# Mutating a minibinder against a Ketobacter DUF3015 domain-containing protein

Target, a DUF3015 domain-containing protein from unclassified Ketobacter (possibly one domain of it): MKLIVCTLLTCFIIGCSTSNPTIESIESQISKKGSRAYLDELAANHNLLTENIDILQTGLNKGDPDAFSVAGQLRTVSDAGMSTTLNFMVARSIPYQPKMAMGTVDNGFELAGICNVPFVEASKKTVDEFISSAMVALDSEVSNGSELAAECKAIFEGRIANLLK

Starting minibinder: MSKELSAELNKAFYTFLFSGMTEESVEDIIDSIKEALKKYGKDEEALSRIIASAFFAAAAMGVSGDIWELLRERKKKLYKELFEQ

Predicted starting complex, target first:
């Protein structure tokens, strides 16, 4: 009887600790403790940080407005280094969500930061595929009259020219 | 945090981000942070923030667990060296 009760308690505790984060849970943590404290806790726990980054990036790529809100909230407390990392995450969303990525200028992002190749260890094939898909997505937004997308496209074109040197 | 310290820490971070986040890159950013703090003032909050940025970037770029552990170990040694007399 005692061993069965201890086993059930352990399973409940272990089961609770294995729950995956969601954008909603991330927003809740930020609301409760603030963006700075949330980031500091993530930096102390590798697995937790990786899980939260994957959830945030997935949300950005899917066009979840709450993911873009989280990115904006983190941006407000970030130094230049962390802001660059957030810029790369928004940049990665451009092929999927060009309109929302351009809209991040209203959340403290800058085109010079997000209109960038967001990889450091990717193959040439991966980089070329990213650039191609991002430019197609931005062309669509330019066709819709977006001046931000036109400016972002120009920034990418300048950076691509420098890479070909 | 002073403008000079901030500039040096940001430079160290950009070098880390664009050098591929290898074992050598970890040693280089730690050395650069240490030199900047010795030169411009031992700002513990500035150290905590730039290290947190390095961890965040490592997660976003998908580095190996070995790089994570090296970052954690070197952060601990650096904190001890700078702030435990």
């Amino acid at each position: 009887m005692k061993l069965i009760v201890c086993t059930l308690l352990t399973c409940f505790i272990i089961g609770c600790s294995t729950s995956n984060p969601t954008i909603e849970s991330i927003e809740s943590q930020i609301s409760k403790k603030g963006s700075r404290a949330y980031l500091d806790e993530l930096a102390a726990n590798h697995n937790l940080l990786t899980e939260n980054i994957d959830i945030l990036q997935t949300g950005l790529n899917k066009g979840d407005p709450d993911a873009f809100s989280v990115a904006g909230q983190l941006r407000t407390v970030s130094d230049a280094g962390m802001s660059t990392t957030l810029n790369f995450m928004v940049a990665r969303s451009i092929p999927y969500q060009p309109k929302m990525a351009m809209g991040t200028v209203d959340n403290g992002f800058e085109l010079a930061g997000i209109c960038n190749v967001p990889f450091v260890e990717a193959s040439k094939k991966t980089v070329d595929e990213f650039i191609s898909s991002a430019m197609v997505a931005l062309d669509s937004e330019v066709s819709n009259g977006s001046e931000l997308a036109a400016e972002c496209k120009a920034i990418f074109e300048g950076r691509i020219a420098n890479l070909l040197k | 945090m002073s403008k000079e310290l901030s500039a040096e820490l940001n430079k160290a971070f950009y070098t880390f981000l664009f050098s591929g986040m290898t074992e050598e890159s970890v040693e280089d950013i730690i050395d650069s942070i240490k030199e900047a703090l010795k030169k411009y003032g031992k700002d513990e909050e500035a150290l905590s923030r730039i290290i947190a940025s390095a961890f965040f970037a490592a997660a976003a770029m998908g580095v190996s667990g070995d790089i994570w552990e090296l970052l954690r170990e070197r952060k601990k040694k650096l904190y001890k060296e700078l702030f435990e007399q």

Every structure and binding outcome described here is a computational prediction, not a measurement.

## F56Y and A60D

The first variant adds a hydroxyl to F56 and a charge at A60, both in binder helix 3. Their original contacts are unknown, because the starting design, our first parent, cannot be placed reliably on the target. Predicted affinity decreases, and the parent stays. The variant's placement is also uncertain, so contacts offer no explanation.

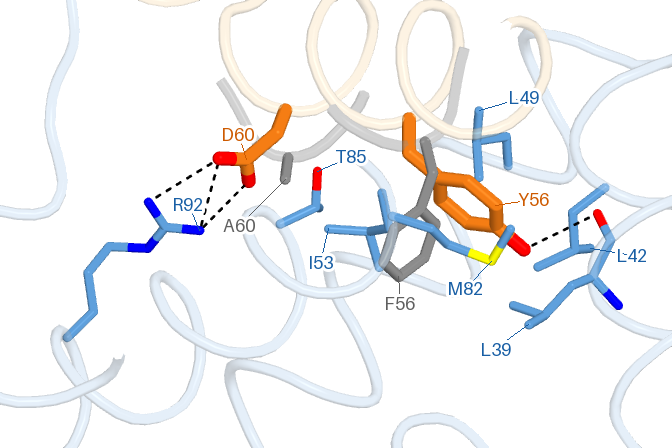
F56Y and A60D with target L39, L42, L49, M82 and R92; in close-ups, old side chains are gray, new ones orange and target residues blue. Here and below, any dashes link polar atoms that lie close in one sampled model; only those that persist from model to model count as bonds in the text.

## F55L and F56K

Neighboring phenylalanines in helix 3, neither with known contacts, become leucine and lysine. The calculation disfavors the pair. No dependable binding mode emerges, and the effects of the two mutations cannot be separated.

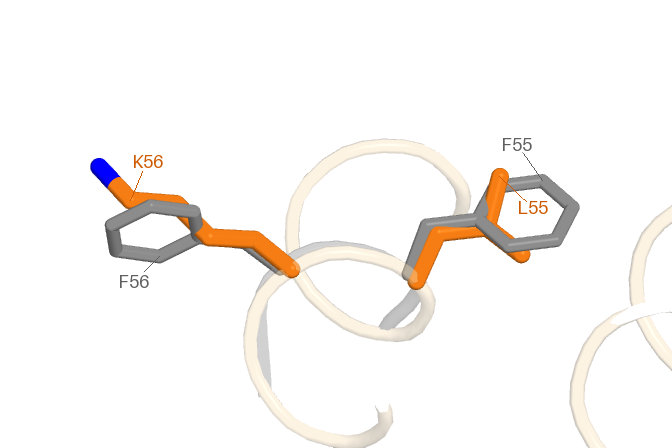
F55L and F56K, with the old binder laid onto the new pose and no target residue close enough to draw.

## M21L

Binder M21, a loop residue with no established partner, becomes a branched leucine. The result is a predicted loss, unexplained because the complex remains poorly defined.

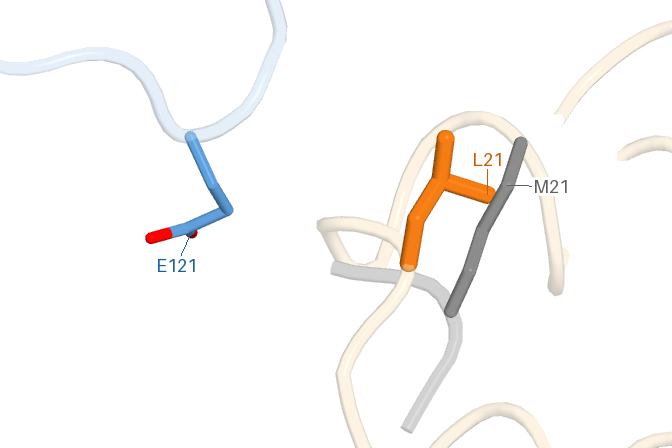
M21L with target E121.

## M61I

Isoleucine replaces the flexible M61 in helix 3, whose contacts are likewise unknown. The modelled interaction gets weaker. Isoleucine branches near the backbone and suits helices less well, but without a trustworthy pose this explanation is speculative.

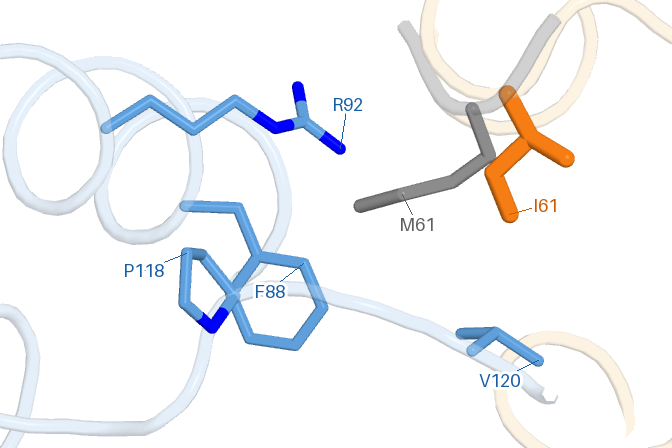
M61I with target F88, R92, P118 and V120.

## L17I

In binder helix 1, L17 has no assignable contacts and is exchanged for its isomer. Predicted affinity is essentially unchanged, and docking remains uncertain. The parent is kept.

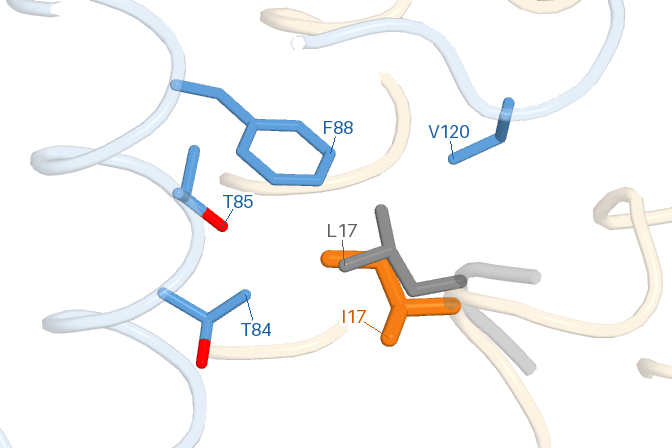
L17I with target T84, T85, F88 and V120.

## F18V

The next residue, F18, also without known partners, shrinks to valine. This variant is expected to be a weaker binder. It gives up considerable hydrophobic surface, though no reliable structure shows whether that is the cause.

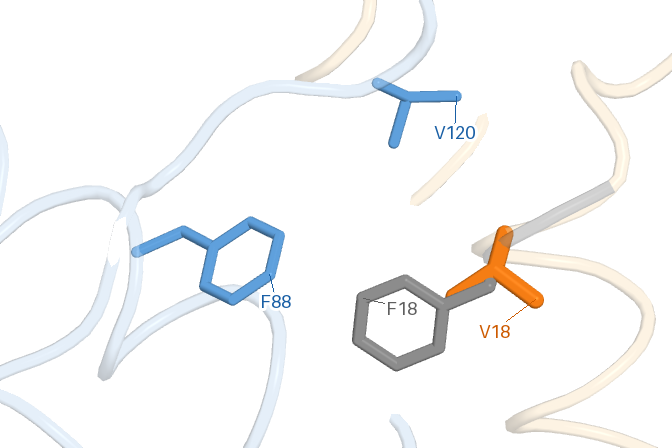
F18V with target F88 and V120.

## S19G and S53D

Two binder serines with no established contacts change together: S19 in helix 1 to glycine, and S53 in helix 3 to aspartate. Predicted affinity increases, and this variant becomes the parent.

A credible binding mode now appears. D53 forms a salt bridge with target R36 and packs against M82, although it also lies near the like-charged D79. G19 makes no consistent target contact. The salt bridge may help orient the binder, but glycine could act indirectly, so the credit belongs to the pair.

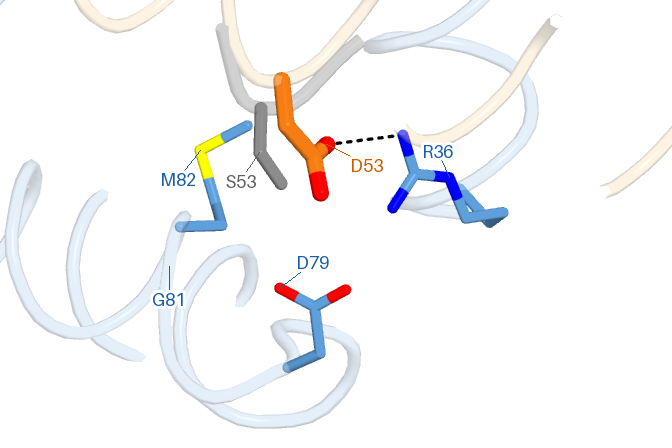
S53D with target R36, D79, G81 and M82.

## D53W

Binder D53, paired with target R36 and resting against M82, becomes tryptophan. The calculation disfavors this mutation, and the binder's placement turns uncertain again. Losing the negative charge or crowding the site with a large ring could each be responsible.

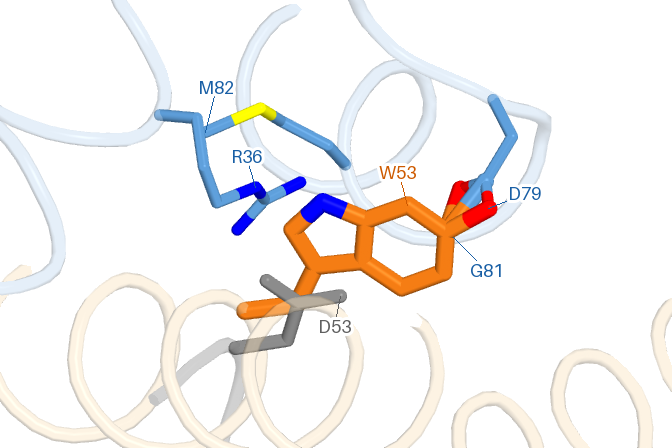
D53W with target R36, D79, G81 and M82.

## D53Y and M61I

Tyrosine replaces the same salt-bridging aspartate, while isoleucine replaces M61, which lies against target F88. Predicted affinity falls sharply, leaving no dependable pose. Both an aromatic at 53 and M61I have been disfavored separately, the latter in the starting design, so both may contribute.

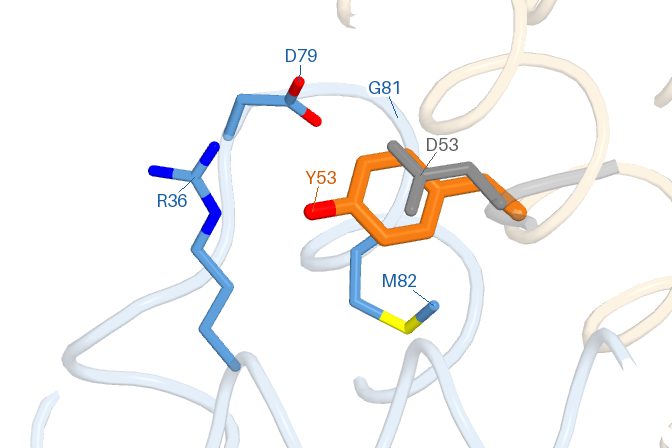
D53Y with target R36, D79, G81 and M82.

## L17S

Binder L17, which in this parent touches target T84, becomes a small, polar serine. The modelled interaction weakens, and the new contacts cannot be determined. Serine probably lacks the nonpolar bulk needed to cover this surface.

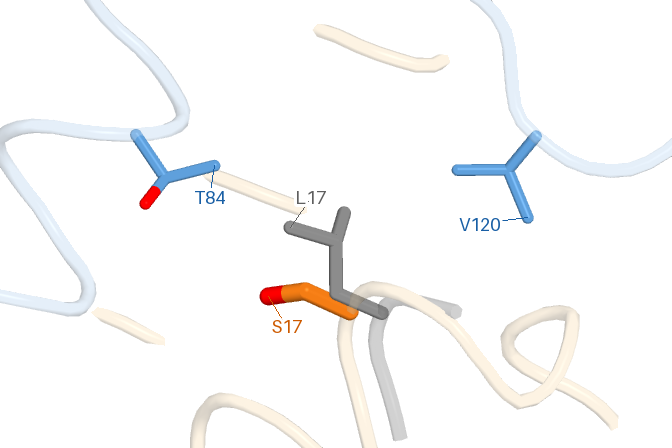
L17S with target T84 and V120.

## G65K

G65 in binder helix 4 only grazes target H46. Replacing it with lysine brings a large predicted gain, and the mutation joins the parent.

K65 packs against H46. Farther away, binder N10 gains contact with target A80, and binder Y14 with T84. Lysine's long aliphatic stem can reach a surface that glycine cannot, and it also favors helix formation. Either property might help seat the whole binder.

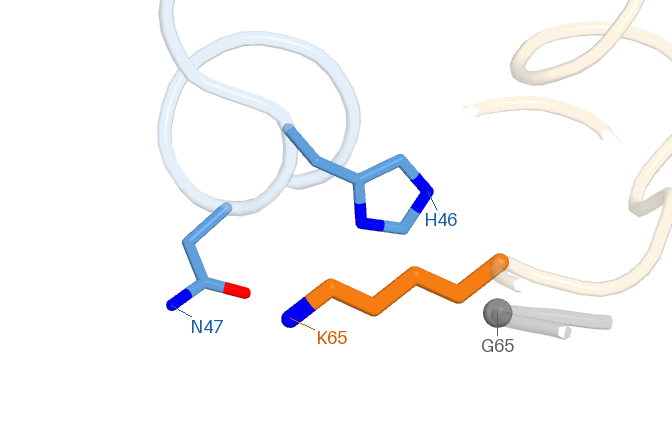
G65K with target H46 and N47.

## L17H

Binder L17, now against both T84 and V120 of the target, becomes histidine. The variant is expected to be a much weaker binder and has no well-defined placement. Together with serine's loss and isoleucine's neutral result in the poorly docked starting design, this suggests that position 17 prefers an aliphatic side chain to a polar one.

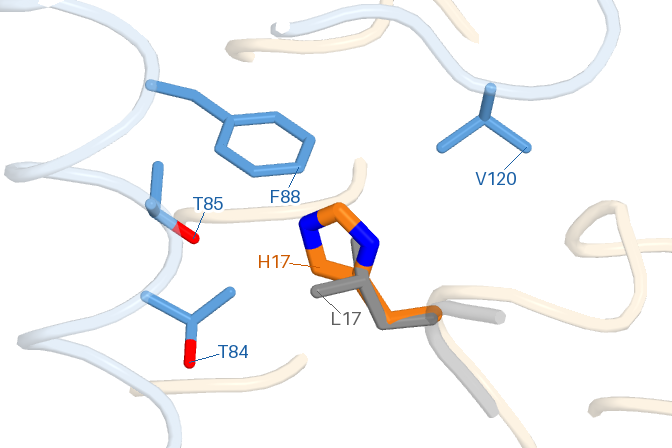
L17H with target T84, T85, F88 and V120.

## D53P

Proline replaces binder D53, which still pairs with target R36 and touches M82. A large predicted loss follows, with no reliable docking. Like the aromatic replacements, proline removes the charge. It also lacks a backbone amide hydrogen and may distort helix 3.

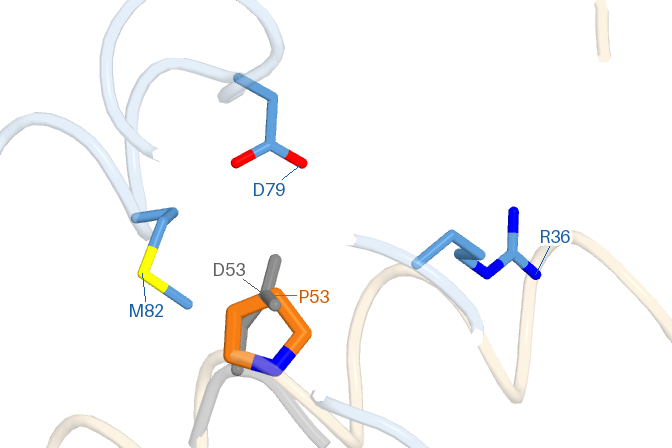
D53P with target R36, D79 and M82.

## Y14F

Y14 in binder helix 1 hydrogen-bonds to the backbone of target A80 and packs against A80 and T84. Removing its hydroxyl leaves predicted affinity about the same, so the parent keeps tyrosine.

F14 retains the packing and adds G81. The hydrogen bond appears dispensable, perhaps because the ring supplies most of the benefit.

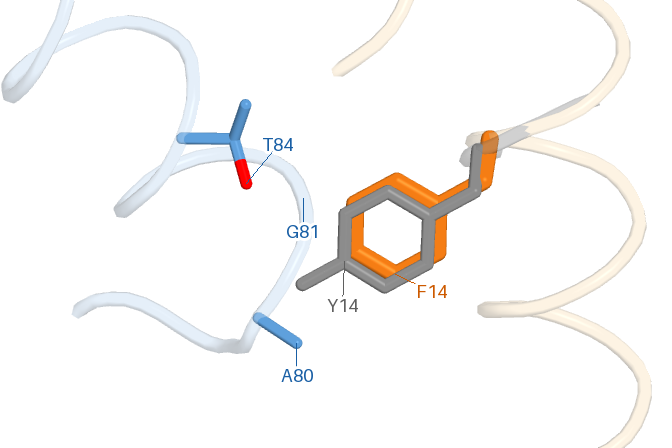
Y14F with target A80, G81 and T84.

## A52R

A52 in binder helix 3 makes only glancing contact with target R36, D40 and A43. Arginine here is strongly favored by the calculation and is carried forward.

R52 forms a salt bridge with target D40 and packs against L39, A43 and M82. Arginine seems well matched to this mixed surface: its stem covers nonpolar residues while its tip meets an acid. The wider interface also adjusts. Binder F13 picks up T84, D53 picks up G81, and F56 gains L42 while leaving T85 and M89. Binder N10 loses its contact with A80.

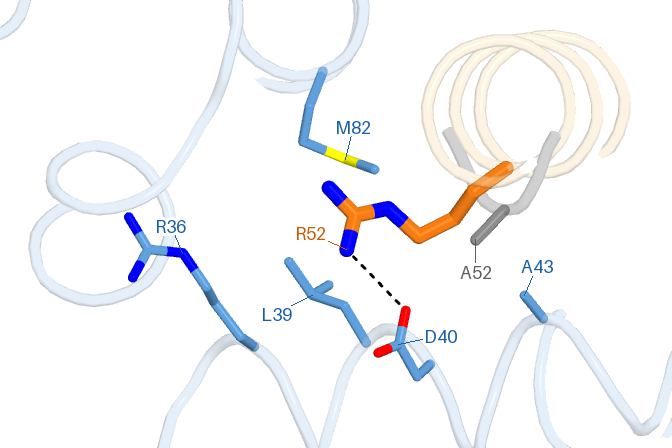
A52R with target R36, L39, D40, A43 and M82.

## Y14F and M61N

Binder Y14, now resting on target T84, again becomes phenylalanine. M61, which packs against target F88, R92 and V120, becomes asparagine. The modelled interaction holds roughly level, and neither mutation is retained.

F14 touches A80 and T84. N61 keeps F88 and hydrogen-bonds to R92, but no longer packs against V120. Binder L17 and F18 lose F88, and F13 loses T84. The new hydrogen bond and the contact with A80 may offset the lost packing.

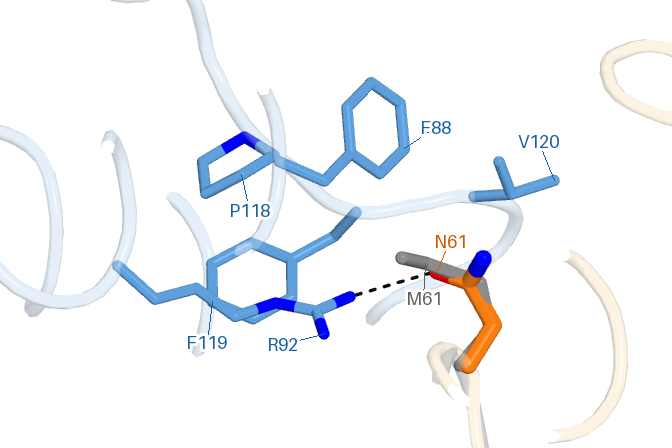
M61N with target F88, R92, P118, F119 and V120.

## F18M and F55Q

Binder F18 covers target F88 and V120, and binder F55 lies against A43. They become methionine and glutamine, respectively. Predicted affinity decreases, so the parent stands.

M18 only brushes F88 and V120, and Q55 scarcely reaches target A43 and L49. Binder F13 and Y14 lose T84, and D53 loses G81, while N10, L17 and R52 gain packing against A80, T84 and D40, respectively. The rings probably cover these nonpolar patches better than flexible chains do, although neither mutation is tested alone.

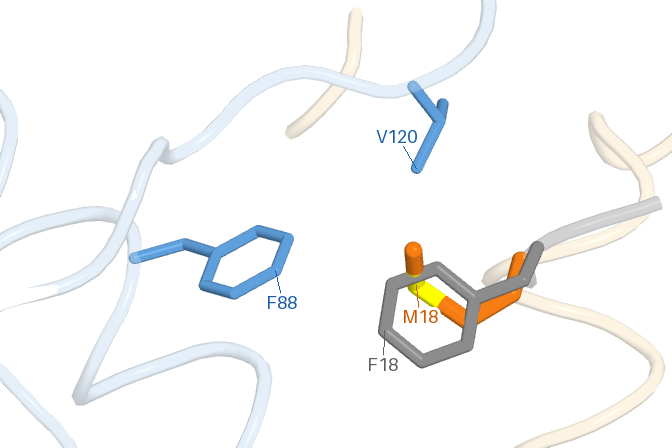
F18M with target F88 and V120.

## The final design

The best design carries S19G, A52R, S53D and G65K. It is expected to be a much stronger binder than the starting design, and its interface is predicted with confidence.

Final sequence: MSKELSAELNKAFYTFLFGGMTEESVEDIIDSIKEALKKYGKDEEALSRIIRDAFFAAAAMGVSKDIWELLRERKKKLYKELFEQ

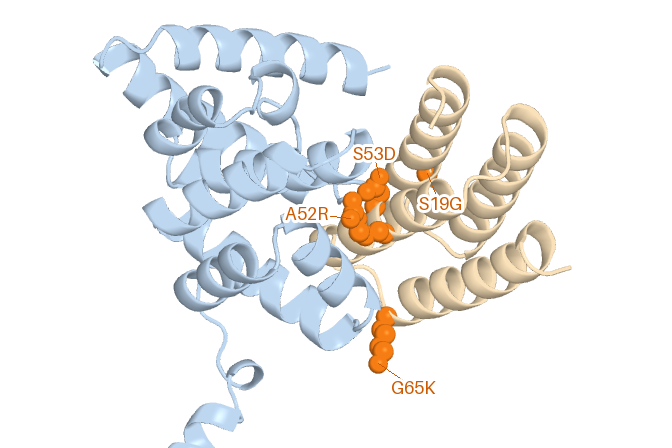
The final complex, with the target pale blue, the binder pale orange and side chains that differ from the start as orange spheres.

## What this target wants from a binder

The predictions favor hydrophobic coverage of two regions. In the first, binder L17, F18 and M61 gather around target F88 and V120, while F13 and Y14 rest on T84. Position 17 appears to need an aliphatic side chain and position 18 a large aromatic one. Position 14 accepts tyrosine or phenylalanine. Position 61 tolerates asparagine alongside Y14F, with a hydrogen bond to target R92, which the backbone of binder A60 also engages.

In the second region, binder F56 lies among target L39, L42, A43, L49, I53 and M82, flanked by binder F55 and A59. The predictions support keeping these phenylalanines, though they are only mutated in combinations. Nearby, binder W68 packs against target N45 and H46 and hydrogen-bonds to the backbone of A43; it is never varied.

The largest predicted gains come from replacing tiny residues that barely reach the target with long ones: arginine at 52, to pair with target D40 and cover its nonpolar neighbors, and lysine at 65, to meet H46. Aspartate is favored at binder position 53, although its earlier salt bridge to R36 is not seen in the final model, where it touches G81. Like charges remain close between binder D53 and target D79, and between binder R49 and target R36, with no variant isolating their cost.

The calculations argue against aromatics or proline at 53, polar residues at 17, isoleucine at 61, and giving up the rings at 18, 55 and 56.